User: What is the target, and what is meant to bind it?

Reply: The target is an aldehyde-activating protein from Zavarzinia, or possibly one domain of it. The binder is a nanobody. Every structure and outcome here is a prediction, with no binding measurements behind it.

User: Here is the target sequence: MSDYKGGCLCGSVRYTLAQAPVATMVCHCTHCQKSTGTAFSVVALVPEPAFECTGELKTYADMGDSGNAVSRSFCPNCGSPVTTTAMTLPGMVIVKAGTFDDTSWLQPSAEIFCASSQSWVPHVEGAAHHARMPG

And here is the starting nanobody: EVQLVESGGGLVQPGGSLRLSCAASGRMSGLIQMGWFRQAPGQEREFVALIFIEVGLTDYSDSAKGRFTISRDNAKNTVYLQMNSLKPEDTGVYFCAALRIDGGFIYYWGQGTQVTVSS

Co-folded model of the target and the binder:
Amino acid sequence: MSDYKGGCLCGSVRYTLAQAPVATMVCHCTHCQKSTGTAFSVVALVPEPAFECTGELKTYADMGDSGNAVSRSFCPNCGSPVTTTAMTLPGMVIVKAGTFDDTSWLQPSAEIFCASSQSWVPHVEGAAHHARMPG
Amino acid sequence: EVQLVESGGGLVQPGGSLRLSCAASGRMSGLIQMGWFRQAPGQEREFVALIFIEVGLTDYSDSAKGRFTISRDNAKNTVYLQMNSLKPEDTGVYFCAALRIDGGFIYYWGQGTQVTVSS
Repeated sequence: MSDYKGGCLCGSVRYTLAQAPVATMVCHCTHCQKSTGTAFSVVALVPEPAFECTGELKTYADMGDSGNAVSRSFCPNCGSPVTTTAMTLPGMVIVKAGTFDDTSWLQPSAEIFCASSQSWVPHVEGAAHHARMPG
Repeated sequence: EVQLVESGGGLVQPGGSLRLSCAASGRMSGLIQMGWFRQAPGQEREFVALIFIEVGLTDYSDSAKGRFTISRDNAKNTVYLQMNSLKPEDTGVYFCAALRIDGGFIYYWGQGTQVTVSS
């Protein structure tokens, strides 16, 4: 049914998933807001063995709220943020969901870091909206 | 709350084998992966192996590939680490870990089980 392929805006980075994402979420943390230049990010959690990617990504080494390493990868040609990996999530690739070719299947089941959400952003209907992280 | 109990550690000679077990109990909903980390004296805790609960995919550190196998018994909520061809550098405390998603990423850790590889 759904085909899990995508890439950056200019096409130099392409990926396919061998498995459906294990979760899709909206993340309201301030690092996601800055790295995407939007009010939140939409992410798909993918087992690393299921993620295949061609093209070169450039990586920015970031630090999460607790001081854990986070690597944010983007296309160096067009700037599209494509993936994130985190020390606290071994074996997982966090795909920026807007980079999928077909996004009609996106149904985020959770919103995380809601304490930093922009007040004008409505929440996703039917998603769990737990603010578990400090604001 | 998820509770994790490790067992199966011990003293073994180089080239030997051990099988670690991790029994999980409590809130299982939202649990997406379980795995093993280890910590040698004076070192940071390092990733060893993991298994994704729903899809059954596995992943390994470079040091574990080819020697260790992670598996799961769904009926018992138990994850195993079969460790073969053990070396002195595998010595350390092995921790079971579980990751649950519930409004955020929640990691659970066991108490650890000691593995000592020495003649």

Where do they meet?

Reply: The site is largely nonpolar. It includes the target's loop from T88 to G91, strand residues M25, L45, P47 and M92, and a short helix beginning at E48, with the C-terminal stretch nearby. The nanobody approaches mainly with CDR2, CDR3 and framework residues F37 and F47. Its numbering is sequential, with no antibody scheme. Each mutant is compared with the reference, the best design so far.

User: Is the D59R mutant predicted to be the better binder?

Reply: No, it is predicted to be worse. D59 in CDR2 lies near the target's E48, another negative charge, so arginine might seem a natural partner. Yet the mutant has no reliable binding pose, leaving the loss unexplained. The reference keeps D59.

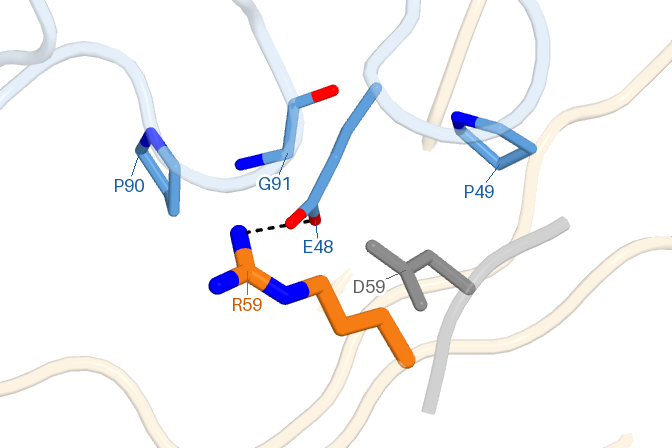
D59R near target E48, P49, P90 and G91, with the old side chain gray, the new one orange and target residues blue. Throughout, dashed lines are the polar contacts of just the one model drawn; the description keeps to bonds found in a majority of the models.

User: Following I101M+G103R, how does the binder compare with the reference?

Reply: It is predicted to bind comparably. In CDR3, I101 rests against target M25, whereas methionine meets A23. G103 only grazes target E111, I112 and H130, while arginine hydrogen-bonds to the backbone of G126. The contacts shift without a net gain, and the pair is not kept.

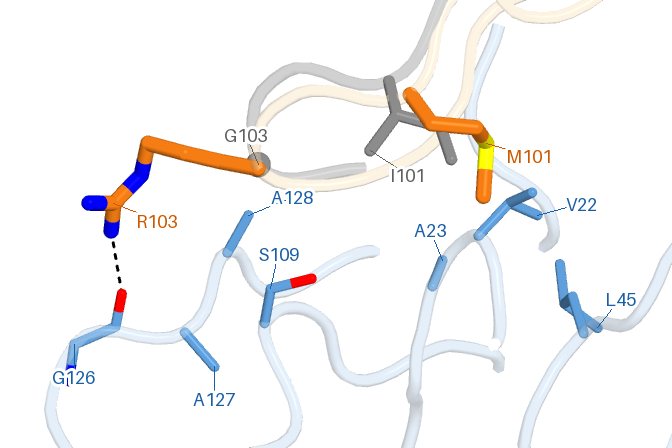
I101M+G103R near target V22, A23, L45 and G126, with the old binder laid onto the new pose.

User: If Y107S were the only difference, would binding remain the same?

Reply: Yes, it is expected to stay about the same. Y107 in CDR3 hydrogen-bonds to the backbone of target T88. The much shorter serine makes no lasting contact, while binder L57 picks up target A50. The hydrogen bond seems dispensable in this design, but with nothing gained, Y107 stays.

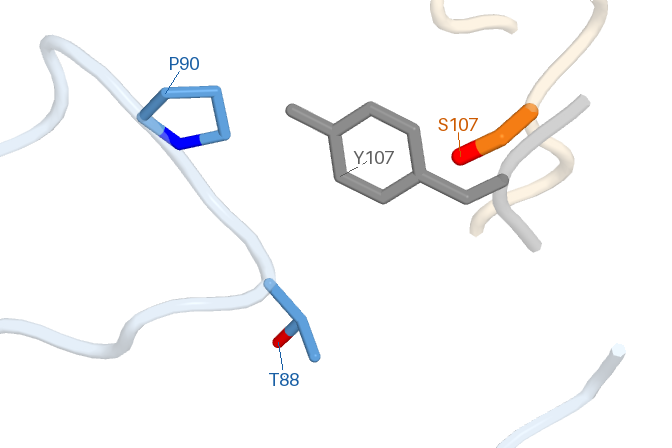
Y107S beside target T88 and P90.

User: If we make L57Q+D102E, do we lose affinity?

Reply: Yes, predicted affinity falls. L57 in CDR2 lies against target P47, and D102 in CDR3 just brushes H130. The mutant has no dependable pose. A polar amide may be a poor partner for a proline ring, but the longer acid could also be responsible. Both mutations are dropped.

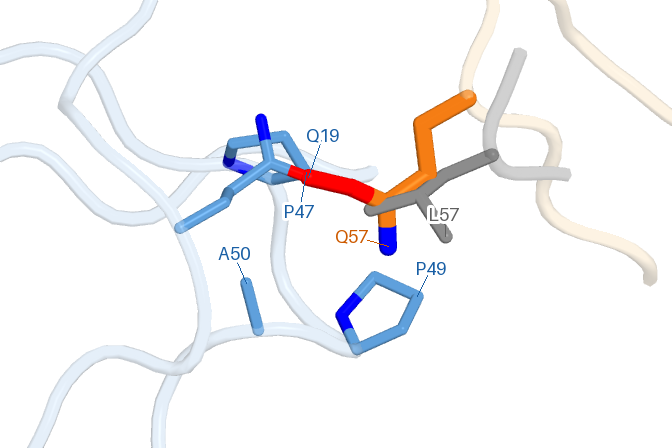
L57Q beside target Q19, P47, P49 and A50.

User: Say whether F52V hurts or helps binding.

Reply: It hurts, in the prediction. The ring of F52 in CDR2 covers target P47, G91 and M92, linking two parts of the site. With valine, no convincing pose emerges. The small branched side chain probably cannot span that surface, so F52 stays.

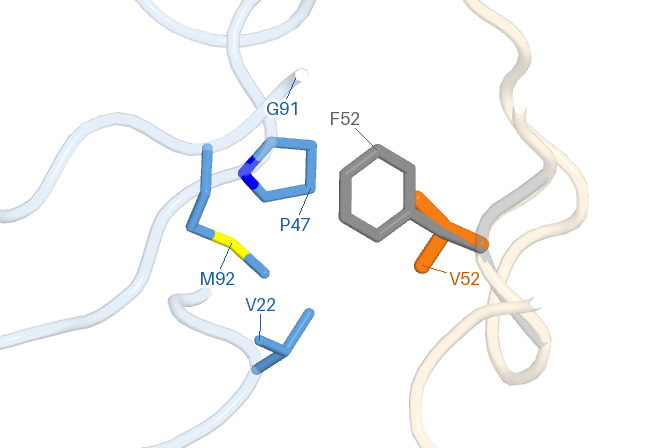
F52V near target V22, P47, G91 and M92, with the mutant laid onto the earlier design's pose.

User: Is G103R alone predicted to give a better binder?

Reply: Yes, it is predicted to be better. Glycine hardly reaches target E111, I112 and H130, and arginine makes no persistent contact here either, so the contacts don't explain the gain. The earlier tie suggests that I101M offsets this benefit. G103R enters the reference.

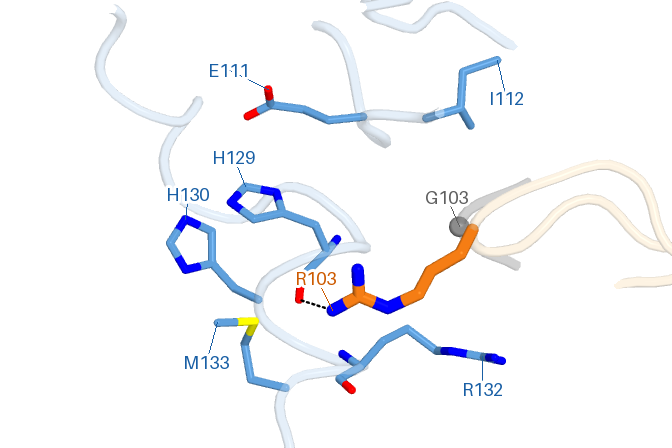
G103R near target E111, I112, H130 and M133.

User: How does L57F compare with that reference?

Reply: Its predicted binding is comparable. Leucine touches target P47, whereas phenylalanine touches P49, and binder I106 gains a contact with target G135. Trading one proline for another looks like an even exchange, and L57 remains.

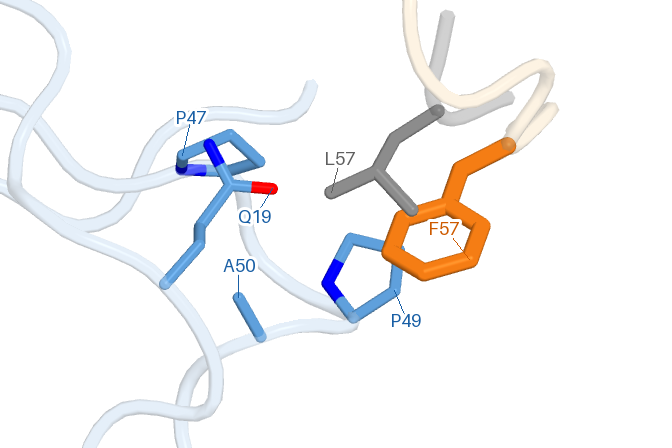
L57F among target Q19, P47, P49 and A50.

User: With Q33Y as the only change, would binding stay the same?

Reply: No, it is predicted to increase greatly. Q33 in CDR1 makes only glancing contact with target P90 and M92. Tyrosine hydrogen-bonds to the backbone of P90. Proline has no backbone NH, so its carbonyl is the acceptor, and the rigid ring plausibly holds the hydroxyl in place while suiting the nonpolar surroundings. Q33Y joins G103R in the reference.

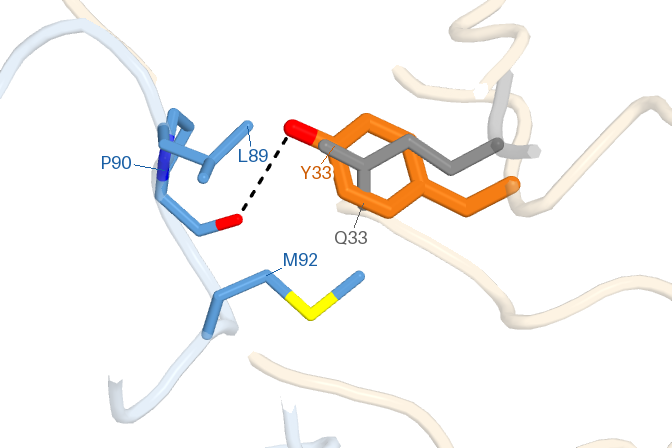
Q33Y beside target L89, P90 and M92.

User: Does L50Y+R103M cost us affinity?

Reply: Yes, predicted affinity falls sharply. In this reference, L50 in CDR2 lightly touches target P90 and G91. R103 now lies against target A128, and its backbone hydrogen-bonds to H130. The mutant yields no trustworthy pose. Tyrosine may crowd the P90 loop, and methionine gives up arginine's charge and hydrogen-bond donors, but their effects can't be separated. Neither is kept.

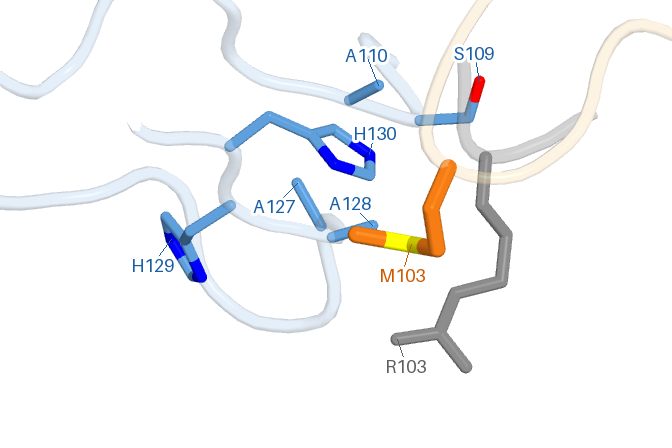
R103M near target S109, A127, A128 and H130, with the mutant laid onto the earlier design's pose.

User: Does Y33M hurt or help?

Reply: It is predicted to hurt badly. The hydrogen bond to the target's P90 backbone disappears, and methionine only skims P90 and M92, much as glutamine does. With both flexible side chains faring far worse, the position seems to need tyrosine's ring, its hydroxyl or both. Y33 stays.

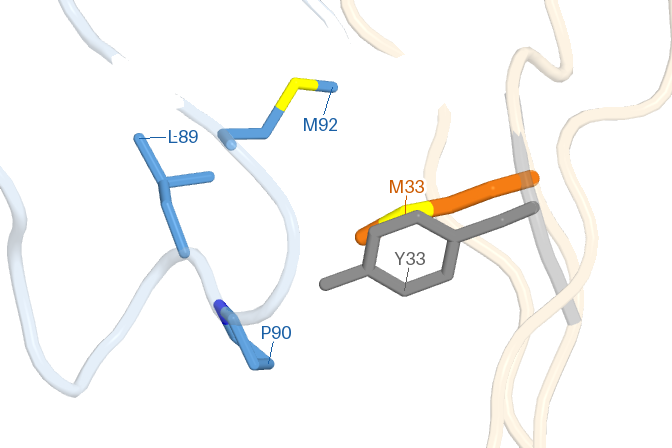
Y33M beside target L89, P90 and M92.

User: Is L99W+G104Y predicted to be the better binder?

Reply: No, it is predicted to be far worse. Both CDR3 residues have only marginal contacts, L99 with target L89 and G104 with H130 and P134. With two large rings added, no reliable pose is found. Either could clash, or the loop may need glycine's flexibility. A light contact need not mean there is room to fill. The reference is unchanged.

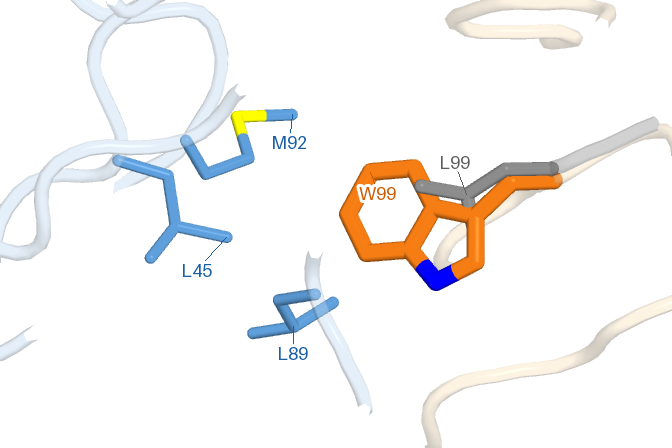
L99W near target L45, L89 and M92.

User: Following L57W+F105P, how does binding compare?

Reply: It is predicted to be better than the reference. L57 touches only target P49 at this stage, while tryptophan spreads across Q19, P47, P49 and A50. In CDR3, F105 contacts target M25, L45, L89 and M133. Proline keeps M25 and M133, releases the leucines and adds P134.

Elsewhere, binder I101 gains target V22 and A23, the backbone of binder D102 hydrogen-bonds to target S109, and binder V55 loses target Q19. Broader coverage by tryptophan and a reshaped CDR3 are both plausible causes, though neither mutation can be credited alone. Both enter the reference.

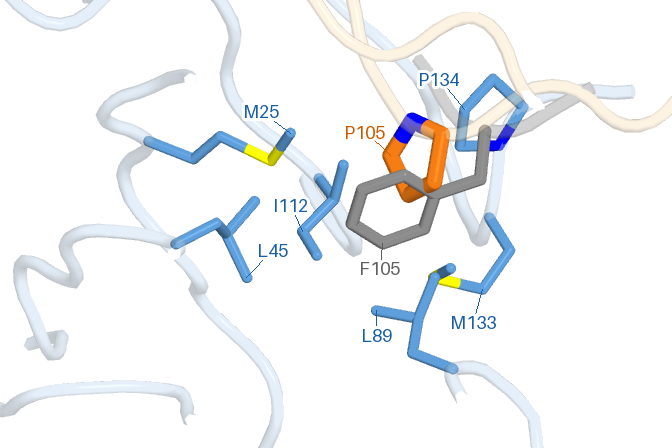
F105P among target M25, L45, L89, M133 and P134.

User: If Y107Q were the only difference, would binding hold steady?

Reply: No, it is expected to decrease. Glutamine loses the bond to the target's T88 backbone and scarcely reaches T88 and P90. Binder F47 and L50 lose target P90, and F52 trades M92 for P49, while Y33 gains nonpolar contact with P90 and L99 with M92. Since serine is tolerated in an earlier design, the missing bond may matter less than this rearrangement. Y107 is retained.

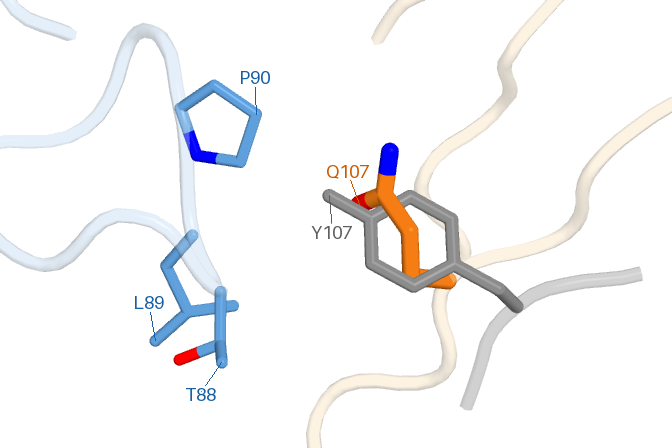
Y107Q beside target T88, L89 and P90.

User: If we revert with R103G, do we lose affinity?

Reply: Yes, predicted affinity drops. Here R103 hydrogen-bonds to the backbone of target G126, lies against A128 and bonds to H130 through its own backbone. Glycine makes only a backbone hydrogen bond to target S109, which binder D102 loses. Binder I101 also loses target L45 and P105 loses M133, despite new contacts for Y33, F52 and L99. Arginine may help seat CDR3 along the target's C-terminal stretch, and it stays.

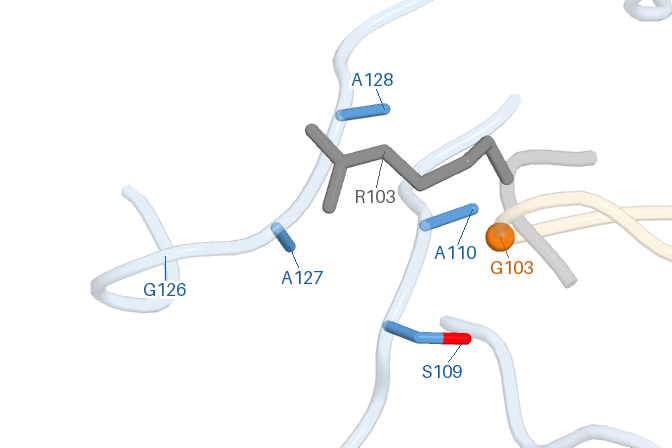
R103G near target S109, A110, G126 and A128.

User: Say whether L50T hurts or helps.

Reply: The prediction is that it hurts a great deal. L50 now sits against target P90, and threonine has no stable contact. Binder D59 gains a hydrogen bond to the target's G91 backbone and I101 gains M25, but these don't compensate. The shorter, more polar side chain probably leaves the proline poorly covered, and the reference keeps L50.

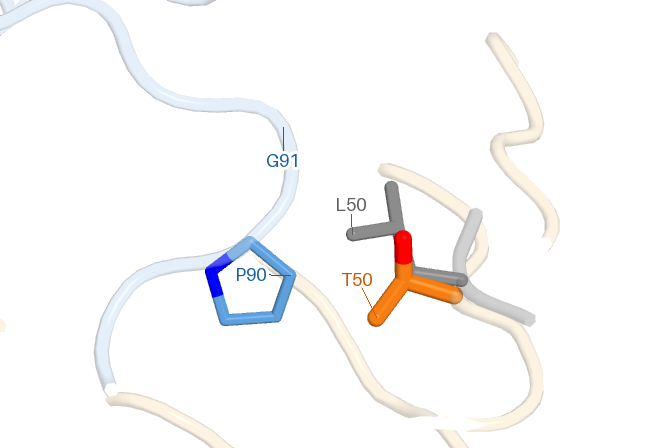
L50T beside target P90 and G91.

User: Is the L50N mutant predicted to bind better?

Reply: No, it is predicted to bind worse, though the drop is smaller than with threonine. Asparagine replaces leucine's nonpolar contact with a hydrogen bond to the target's P90 backbone, and binder D59 again bonds to target G91. However, Y33 loses its own bond to P90, perhaps through competition for the carbonyl. Both polar replacements suggest that this position is better spent covering the ring, so L50 stays.

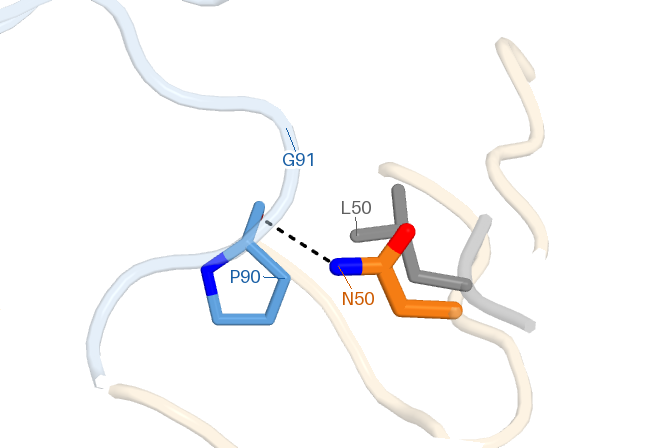
L50N beside target P90 and G91.

User: How does F52Y compare with the reference?

Reply: It is predicted to bind worse. F52 contacts target P47 and M92. Tyrosine keeps P47, adds P49 and G91, and hydrogen-bonds to the G91 backbone, but loses M92. Binder I101 picks up target M92, while W57 loses P47. Accommodating the hydroxyl may shift the ring and disturb its neighbor, outweighing the new bond. F52 is retained.

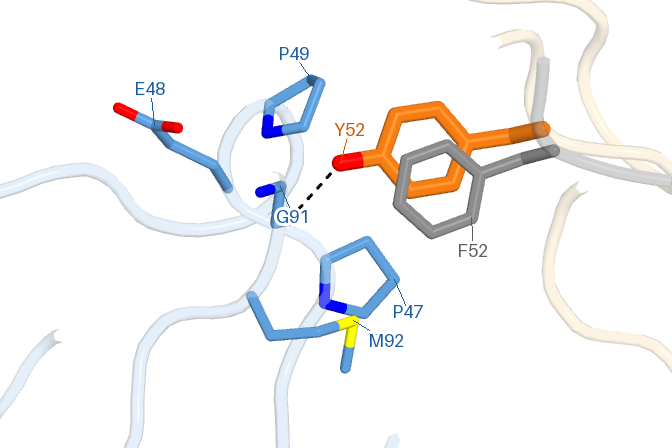
F52Y among target P47, P49, G91 and M92.

User: Which design is best overall?

Reply: The one carrying Q33Y+L57W+G103R+F105P. It is predicted to bind far better than the starting nanobody, with a confidently modelled interface.

Its sequence is: EVQLVESGGGLVQPGGSLRLSCAASGRMSGLIYMGWFRQAPGQEREFVALIFIEVGWTDYSDSAKGRFTISRDNAKNTVYLQMNSLKPEDTGVYFCAALRIDRGPIYYWGQGTQVTVSS

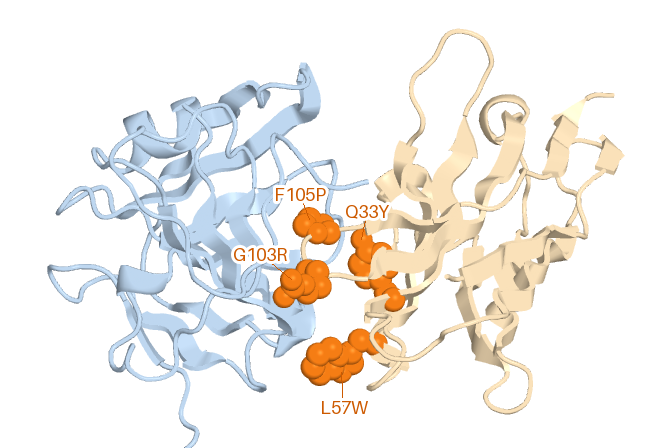
The final complex, with the target pale blue, the binder pale orange and the side chains that differ from the start as orange spheres.

User: What does this target want from a binder?

Reply: The predictions favor a nonpolar cradle for target P90, formed by binder F37, F47 and L50, with Y33 bonding to the P90 backbone and resting on M92. They favor phenylalanine at binder position 52, across target P47 and M92. Tryptophan at 57, covering the target's P47 to A50 patch, is favored together with proline at 105, against target M25, M133 and P134. In CDR3 they also favor arginine at 103, reaching the target's G126 backbone, and retain nonpolar I101 against target V22, A23 and L45.

They disfavor small polar side chains at binder position 50, valine or tyrosine at 52, glutamine or methionine at 33, glutamine at 107, arginine at 59, and large rings added together at 99 and 104. A new hydrogen bond does not pay in these predictions when it displaces good nonpolar contact, as at 50 and 52.